A tryptophan on a β-strand is the most distinctive residue of this site, a broad aromatic surface among smaller hydrophobic side chains, with several lysines nearby. It belongs to the major tail protein of a phage, TP901-1 family, from Shouchella; the sequence may be one domain of the protein. Proteins of this kind build the tube of the phage tail. The binder is a minibinder of 68 residues. Every structure and every outcome below is a computed prediction; no binding has been measured.

Target sequence: MRSGSDSFLLFQSTSAAIGDPGAVLGFETEMTWGFENEILDEMSKEGRVVGYGDTSESVEFTAYHDTQDPAQNAVMSALENKEQVKVWKVDKQKNANGKHSARFAYAIVESMEMTAASDGFQEYTGSLQVLGNSKKGELDKIPEKILSGLNYSFEEPGEYTGEIGKNHSKGEEPEEPAESQGDLGTEF
Starting binder sequence: GLSIEEDEDGNTIVRLEDDDGEYELKVTNKDGEVAAFNLIDDDDYILLYFKDDFFYVFDSIDELKEFL

This is the structural model for those sequences.
């Protein structure tokens, strides 16, 4: 019923002070929060004994490349500096209480990989290991700006075609001609 | 727990009710939005303040008040 786009991630460095920002992961295409139990299985003189061990949790995400995305940068920085991050998984739709179900955990970054897709867009895949176990909670609201940004498709009409910038540079006579010859278009 | 409401003027009212009493913060700044994250199995909470493309985290109403 739910797709991988039904939730989103928030990241903040554990070294953040009051007033240091966290970031919403932009352009997420896929996310998995996994749970796995260790199974203890021993033989005794009285027979096989099977029981639950610890539960481990992991978070994996894929998002389109954005060199200006603070969330991707925060995760990469934590990987490079071997620091922990705070991570929230938040459902976009409200639950029966009128709030957004969410999970919160501290995690360490196992890997970050950049992959070029066949359609020419680059994606990042991050893998995190949760410290201990996550806690469930509810977020009372998500700002509309964030929700609308998360729900845009890549093909949103017009305003992302770049035509506005091209209008401004139309003088669109390509500046790339270098000034080698001179002359022309810069009579202004 | 924490609750977030909006008054008739569009201001955000942050309320906390616990065993020690009731606490309220009125936020008249409209540059960002305050949200409450309440843990389901605990009496704990986290305050989030969303502004622009970022968010900020506070463990108490007093911390949020000092930031604003």
């Amino acid at each position: 019923m739910r797709s991988g786009s039904d939730s989103f991630l928030l990241f903040q460095s554990t070294s953040a002070a009051i007033g240091d920002p966290g970031a919403v992961l932009g352009f997420e295409t896929e996310m998995t929060w996994g749970f796995e139990n260790e199974i203890l299985d021993e033989m005794s003189k009285e027979g096989r004994v099977v029981g639950y061990g610890d539960t481990s949790e992991s978070v994996e995400f894929t998002a389109y490349h954005d060199t200006q995305d603070p969330a991707q940068n925060a995760v990469m920085s934590a990987l490079e500096n071997k620091e922990q991050v705070k991570v929230w998984k938040v459902d976009k739709q409200k639950n029966a209480n009128g709030k957004h179900s969410a999970r919160f955990a501290y995690a360490i970054v196992e890997s970050m990989e950049m992959t070029a897709a066949s359609d020419g867009f680059q994606e990042y895949t991050g893998s995190l290991q949760v410290l201990g176990n996550s806690k469930k909670g509810e977020l009372d609201k998500i700002p509309e700006k964030i929700l609308s940004g998360l729900n845009y498709s890549f093909e949103e009409p017009g305003e992302y075609t770049g035509e506005i910038g091209k209008n401004h540079s139309k003088g669109e006579e390509p500046e790339e001609p270098a000034e080698s010859q001179g002359d022309l278009g810069t009579e202004f | 727990g924490l609750s977030i409401e909006e008054d008739e003027d569009g201001n955000t009212i942050v309320r906390l009710e616990d065993d020690d009493g009731e606490y309220e913060l009125k936020v008249t700044n409209k540059d960002g939005e305050v949200a409450a994250f309440n843990l389901i199995d605990d009496d704990d909470y986290i305050l989030l303040y969303f502004k622009d493309d970022f968010f900020y985290v506070f463990d108490s109403i007093d911390e949020l008040k000092e930031f604003l």

The tryptophan is Trp88 of the target. In the starting design, four binder residues pack against it: Phe37 on strand 4, Ile46 on strand 5, and Phe55 and Val57 on strand 6. Binder strand 4 also runs along target residues 135 to 141, pairing backbone to backbone through Ala36, Asn38 and Ile40. At its ends, Glu33 forms a salt bridge with the target's Lys141 and Asp42 forms one with Lys135. Strand 6 and the helix after it cover a target loop around Ile18 to Pro21. Each design below changes the parent, the best design so far.

**Design 1: F55Y**

The mutation F55Y, in the middle of binder strand 6, is predicted to destabilize the complex, and the parent is kept. Phe55 packs on the target's Leu10, Phe11, Gly22, Ala23 and Trp88. Tyr55 gains Val24 and side-chain hydrogen bonds to the backbone of Phe11 and Ala23, but no longer packs on Phe11 or Trp88. Glu33 also loses its salt bridge with Lys141. The lost aromatic packing probably outweighs the new polar contacts.

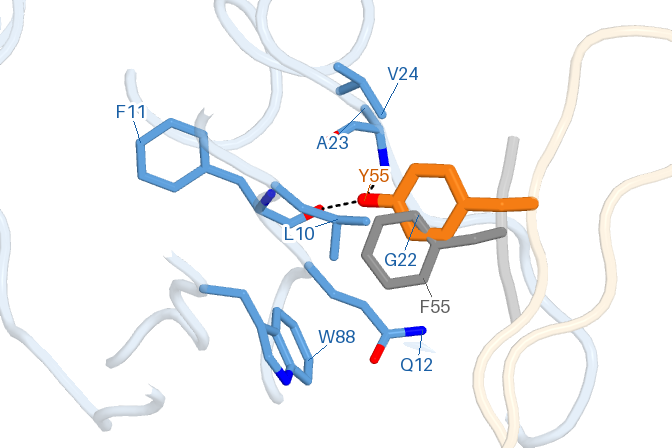
Close-up of F55Y, with the old side chain in gray, the new one in orange and target residues, including Phe11, Ala23 and Trp88, in blue. Here and below, any dashes link polar atoms that lie close in one sampled model; a bond that most other predictions lack is treated as absent in the text.

**Design 2: A35V**

With A35V, on strand 4, the modelled interface deteriorates, and the parent stays. Ala35 packs on the target's Leu139; Val35 keeps that contact and adds Lys141 and Pro143. Next to it, however, Glu33 loses its salt bridge with Lys141, and Val34 loses its backbone hydrogen bond to the same lysine. The larger side chain may crowd out these neighbouring contacts.

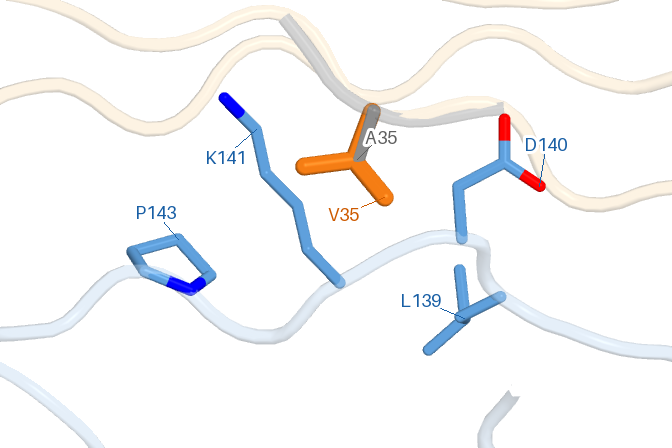
Close-up of A35V near the target's Leu139, Asp140, Lys141 and Pro143.

**Design 3: L39W**

L39W, further along strand 4, leaves the modelled interaction about as strong as before, so the parent does not change. Leu39 packs on the target's Lys135, and Trp39 reaches Phe104 as well. Against that gain, Glu33 loses its salt bridge with Lys141, Phe37 its packing on Glu138, and Ile46 its packing on Phe104. The new aromatic contact may simply be offset by these losses.

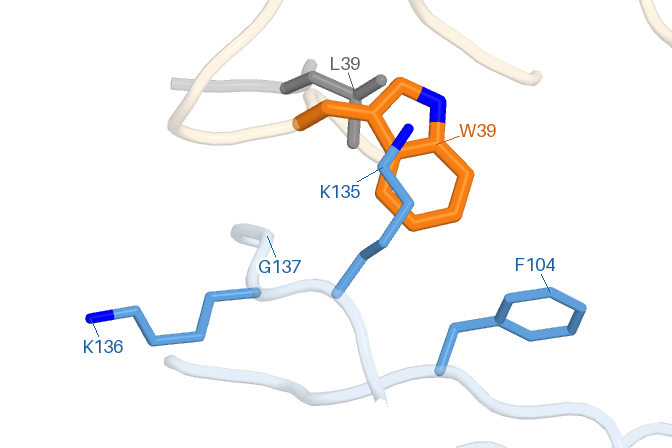
Close-up of L39W, the old binder laid onto the new pose, with the target's Phe104, Lys135, Lys136 and Gly137.

**Design 4: I40E**

I40E, in the loop after strand 4, is expected neither to help nor to hurt noticeably, and the parent is retained. Ile40 packs on the target's Lys136 and Gly137 and pairs with Lys136 through the backbone. Glu40 keeps the pairing, gives up Gly137 and forms a salt bridge with Lys136. Opposite charge seems to make up for the lost hydrophobic contact.

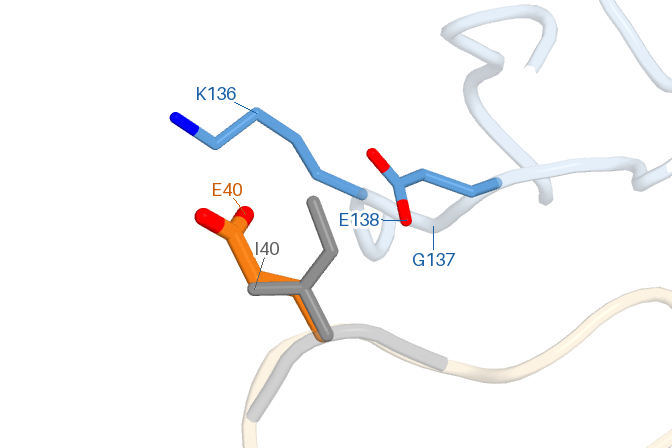
Close-up of I40E beside the target's Lys136, Gly137 and Glu138.

**Design 5: F55L**

F55L returns to the centre of strand 6, and the modelled interaction gets weaker; the parent is kept. Leu55 still packs on the target's Leu10 and pairs with Gly22 through the backbone, and it gains Ile146, but its packing on Phe11, Gly22, Ala23 and Trp88 is gone. Glu33 exchanges its salt bridge with Lys141 for a hydrogen bond to the backbone of Glu144, whose like charge is close by. As with tyrosine here, the loss of packing on Phe11 and Trp88 is the likely cost.

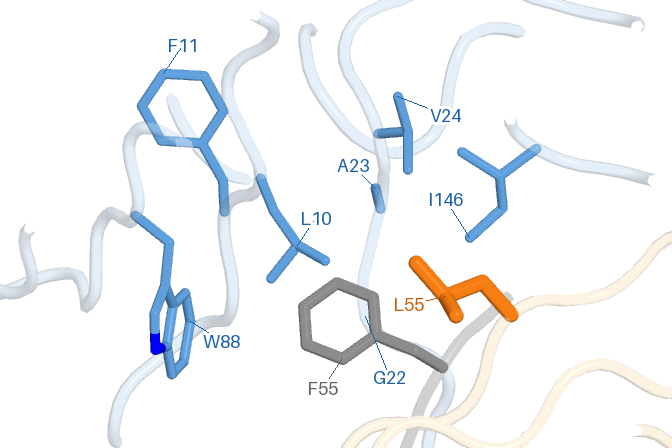
Close-up of F55L among target residues including Leu10, Phe11, Trp88 and Ile146.

**Design 6: D59Y**

D59Y, in the loop after strand 6, is predicted to stabilize the complex, and this design becomes the new parent. Asp59 has no steady contact with the target, whereas Tyr59 forms a hydrogen bond to Lys86. Phe55 also gains packing on Gln12. A plausible reason is that a previously idle position now contributes a polar contact.

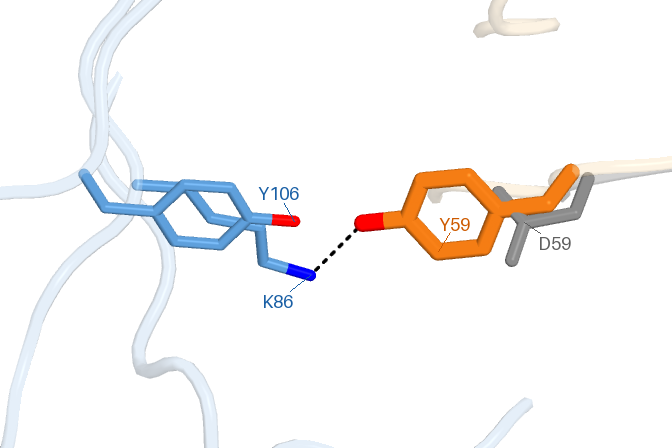
Close-up of D59Y with the target's Lys86 and Tyr106.

**Design 7: L39F**

At position 39 again, L39F improves the modelled interface and is carried forward as the parent. Phe39, like the tryptophan tried here, packs on the target's Phe104 as well as Lys135. Asp42 loses its salt bridge with Lys135, and Val57 its packing on Trp88. Phenylalanine may be large enough to reach Phe104 without the wider disturbance seen with tryptophan.

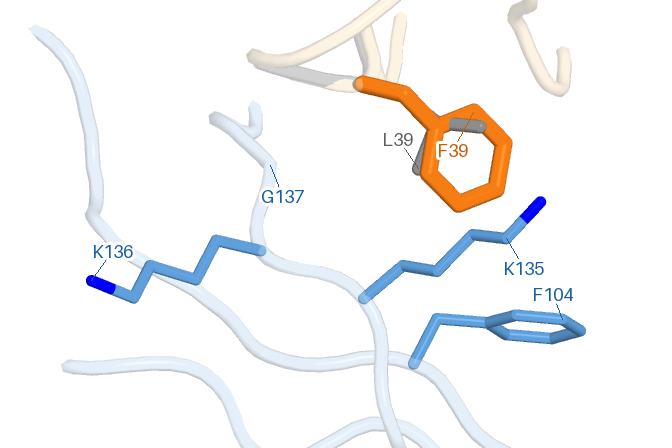
Close-up of L39F with the target's Phe104, Lys135, Lys136 and Gly137.

**Design 8: F37K**

F37K, in the middle of strand 4, is expected to hurt badly, and the parent stays. Phe37 packs on the target's Trp88, Ala102, Phe104, Gly137, Glu138 and Leu139. With Lys37 the prediction settles on no reliable binding pose, so there are no new contacts to compare. A charged side chain is probably a poor substitute for an aromatic one in so hydrophobic a place.

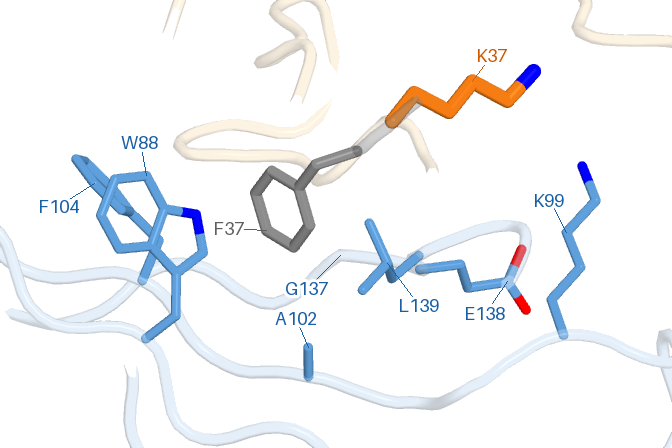
Close-up of F37K, the variant laid onto the earlier design's pose, with target residues including Trp88, Phe104 and Leu139.

**Design 9: F37L, I46Q and E66S**

Three mutations come together: F37L on strand 4, I46Q on strand 5 and E66S on the helix. The modelled interaction gets stronger, and the trio becomes the parent. Leu37 keeps the target's Gly137, Glu138 and Leu139 but gives up Trp88, Ala102 and Phe104. Gln46 still packs on Trp88 and adds a hydrogen bond to it, while losing Phe104. Position 66 has no steady contact before or after. Elsewhere, Asp42 and Asp44 form salt bridges with Lys135, and Leu48 packs on Leu139. These gains may offset the lost packing, but nothing here separates the three mutations.

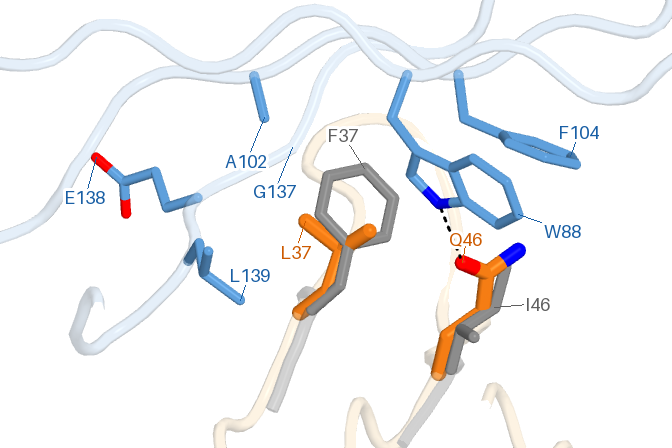
Close-up of F37L and I46Q with target residues including Trp88, Phe104 and Leu139.

**Design 10: A36V**

A36V, on strand 4, is predicted to destabilize the complex, leaving the parent in place. Both Ala36 and Val36 pair with the target's Asp140 through the backbone and make a further backbone hydrogen bond to it. The listed contacts therefore do not explain the result, although the binder shifts in its pose. The added bulk may be what moves it.

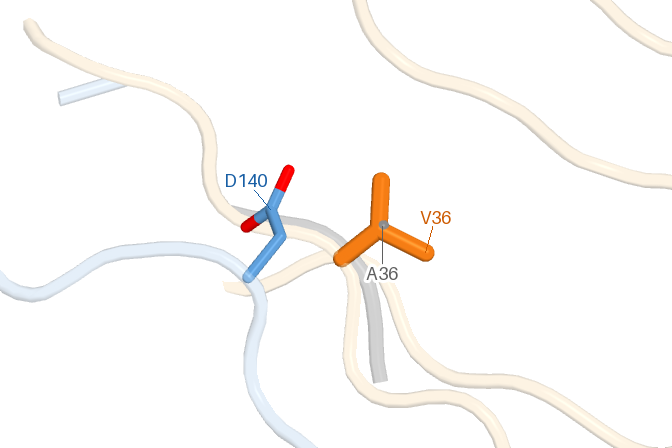
Close-up of A36V, the old binder laid onto the new pose, with the target's Asp140.

**Design 11: I4R, F39E and Y56S**

This design combines I4R on strand 1, F39E on strand 4 and Y56S on strand 6. The modelled interface deteriorates severely, and the parent is kept. Arg4 forms a salt bridge with the target's Asp140 but lies close to the like charge of Lys141. Glu39 keeps its packing on Lys135 and loses Phe104. Ser56 gains a hydrogen bond to the backbone of Gly19 and loses Asp20 and Pro21. Asp44 also loses its salt bridge with Lys135. Reduced hydrophobic packing is a likely part of the cause, but the three cannot be told apart.

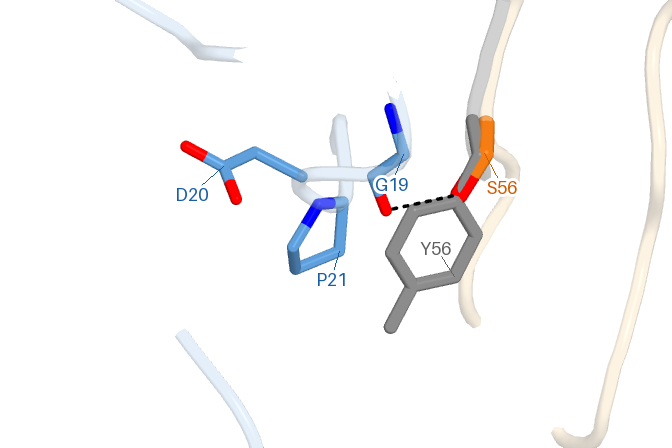
Close-up of Y56S with the target's Gly19, Asp20 and Pro21.

**Design 12: Y56I**

Y56I, changed alone on strand 6, makes no clear difference to the predicted binding, and the parent remains. Tyr56 packs on the target's Gly19, Asp20 and Pro21; Ile56 keeps only Gly19, and Phe54 loses its packing on Pro70. The contacts alone would suggest a cost, so why none appears is unclear.

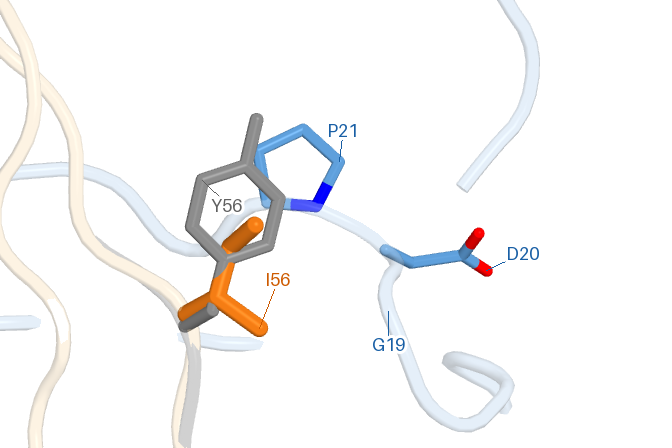
Close-up of Y56I with the target's Gly19, Asp20 and Pro21.

**Design 13: D52Q**

D52Q, in the loop before strand 6, is expected to hurt, and the parent stays. Asp52 only grazes the target's Lys145 and Ile146, and Gln52 touches Lys145 just as lightly. So small a change in contact explains little. Losing a negative charge near a lysine may matter, though no salt bridge is seen in the parent.

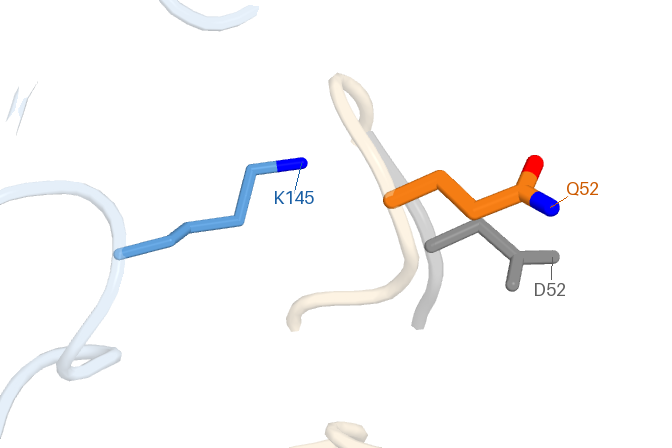
Close-up of D52Q near the target's Lys145.

**Design 14: A36I, L37F and Y56E**

A36I and L37F, neighbours on strand 4, are joined by Y56E on strand 6. Together they are predicted to destabilize the complex strongly, and the parent is kept. The parent's Ala36 pairs with the target's Asp140, Leu37 packs on Gly137, Glu138 and Leu139, and Tyr56 covers Gly19 to Pro21. The variant yields no dependable pose, so its contacts cannot be read. Bulk at position 36 may contribute, as valine there also does worse, but the shares of the three remain unknown.

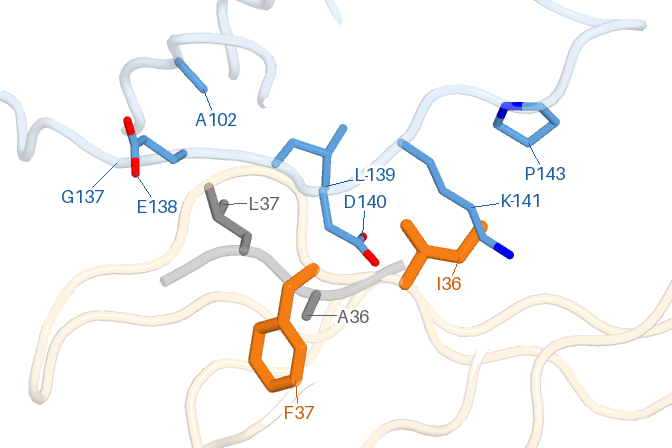
Close-up of L37F and A36I, the variant laid onto the earlier design's pose, with target residues including Gly137, Leu139 and Asp140.

**Design 15: F58W**

With F58W, near the end of strand 6, the modelled interaction gets weaker, and the parent is unchanged. Phe58 packs on the target's Ile18, which Trp58 hardly meets. The binder shifts: Asp53 gains backbone pairing with Val24 and Phe67 gains packing on Ile18, while Glu33 loses its salt bridge with Lys141. The larger ring system may not fit where phenylalanine does.

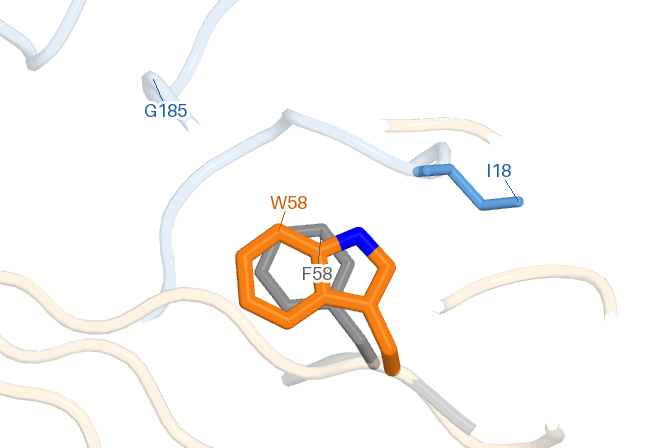
Close-up of F58W, the old binder laid onto the new pose, with the target's Ile18 and Gly185.

**The best design**

The best design is the parent left standing, with D59Y, L39F, F37L, I46Q and E66S. It is predicted to bind far better than the starting design.

Final binder sequence: GLSIEEDEDGNTIVRLEDDDGEYELKVTNKDGEVAALNFIDDDDYQLLYFKDDFFYVFYSIDELKSFL

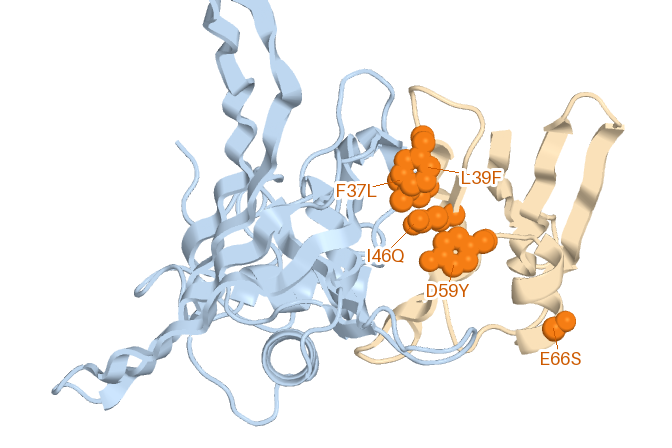
The whole final complex, target in pale blue and binder in pale orange, with the side chains that differ from the start as orange spheres.

**What this target wants from a binder**

The predictions favor a hydrophobic centre held by backbone pairing and edged with negative charge. Position 55 is best served by phenylalanine, which packs on the target's Phe11 and Trp88; tyrosine and leucine both lose those contacts and do worse. Position 39 favors phenylalanine, which reaches Phe104. Tryptophan reaches it too, without net gain, and glutamate appears only in a trio that fails.

Position 37 calls for a hydrophobic side chain, and lysine is to be avoided. Leucine does well there, though only alongside Gln46 and Ser66, so its own share is unknown. Where strand 4 runs beside Leu139 and Asp140, small residues are favored: valine is worse at both 35 and 36.

Toward the target's lysines, acidic side chains suit the edge. Glu33 pairs with Lys141, and Asp42 and Asp44 with Lys135, though none of the three is itself varied. Position 40 accepts either isoleucine or glutamate, and Asp52 is better kept than changed to glutamine, for reasons the contacts leave open. Tyrosine at position 59 adds a useful hydrogen bond to Lys86.

Around the loop from Ile18 to Pro21, phenylalanine is preferred to tryptophan at position 58. Position 56 tolerates tyrosine or isoleucine; serine and glutamate occur there only in combinations that fail, so their own effect stays uncertain. Overall, the predictions advise against putting charge into the hydrophobic centre or adding bulk where the strands already lie close.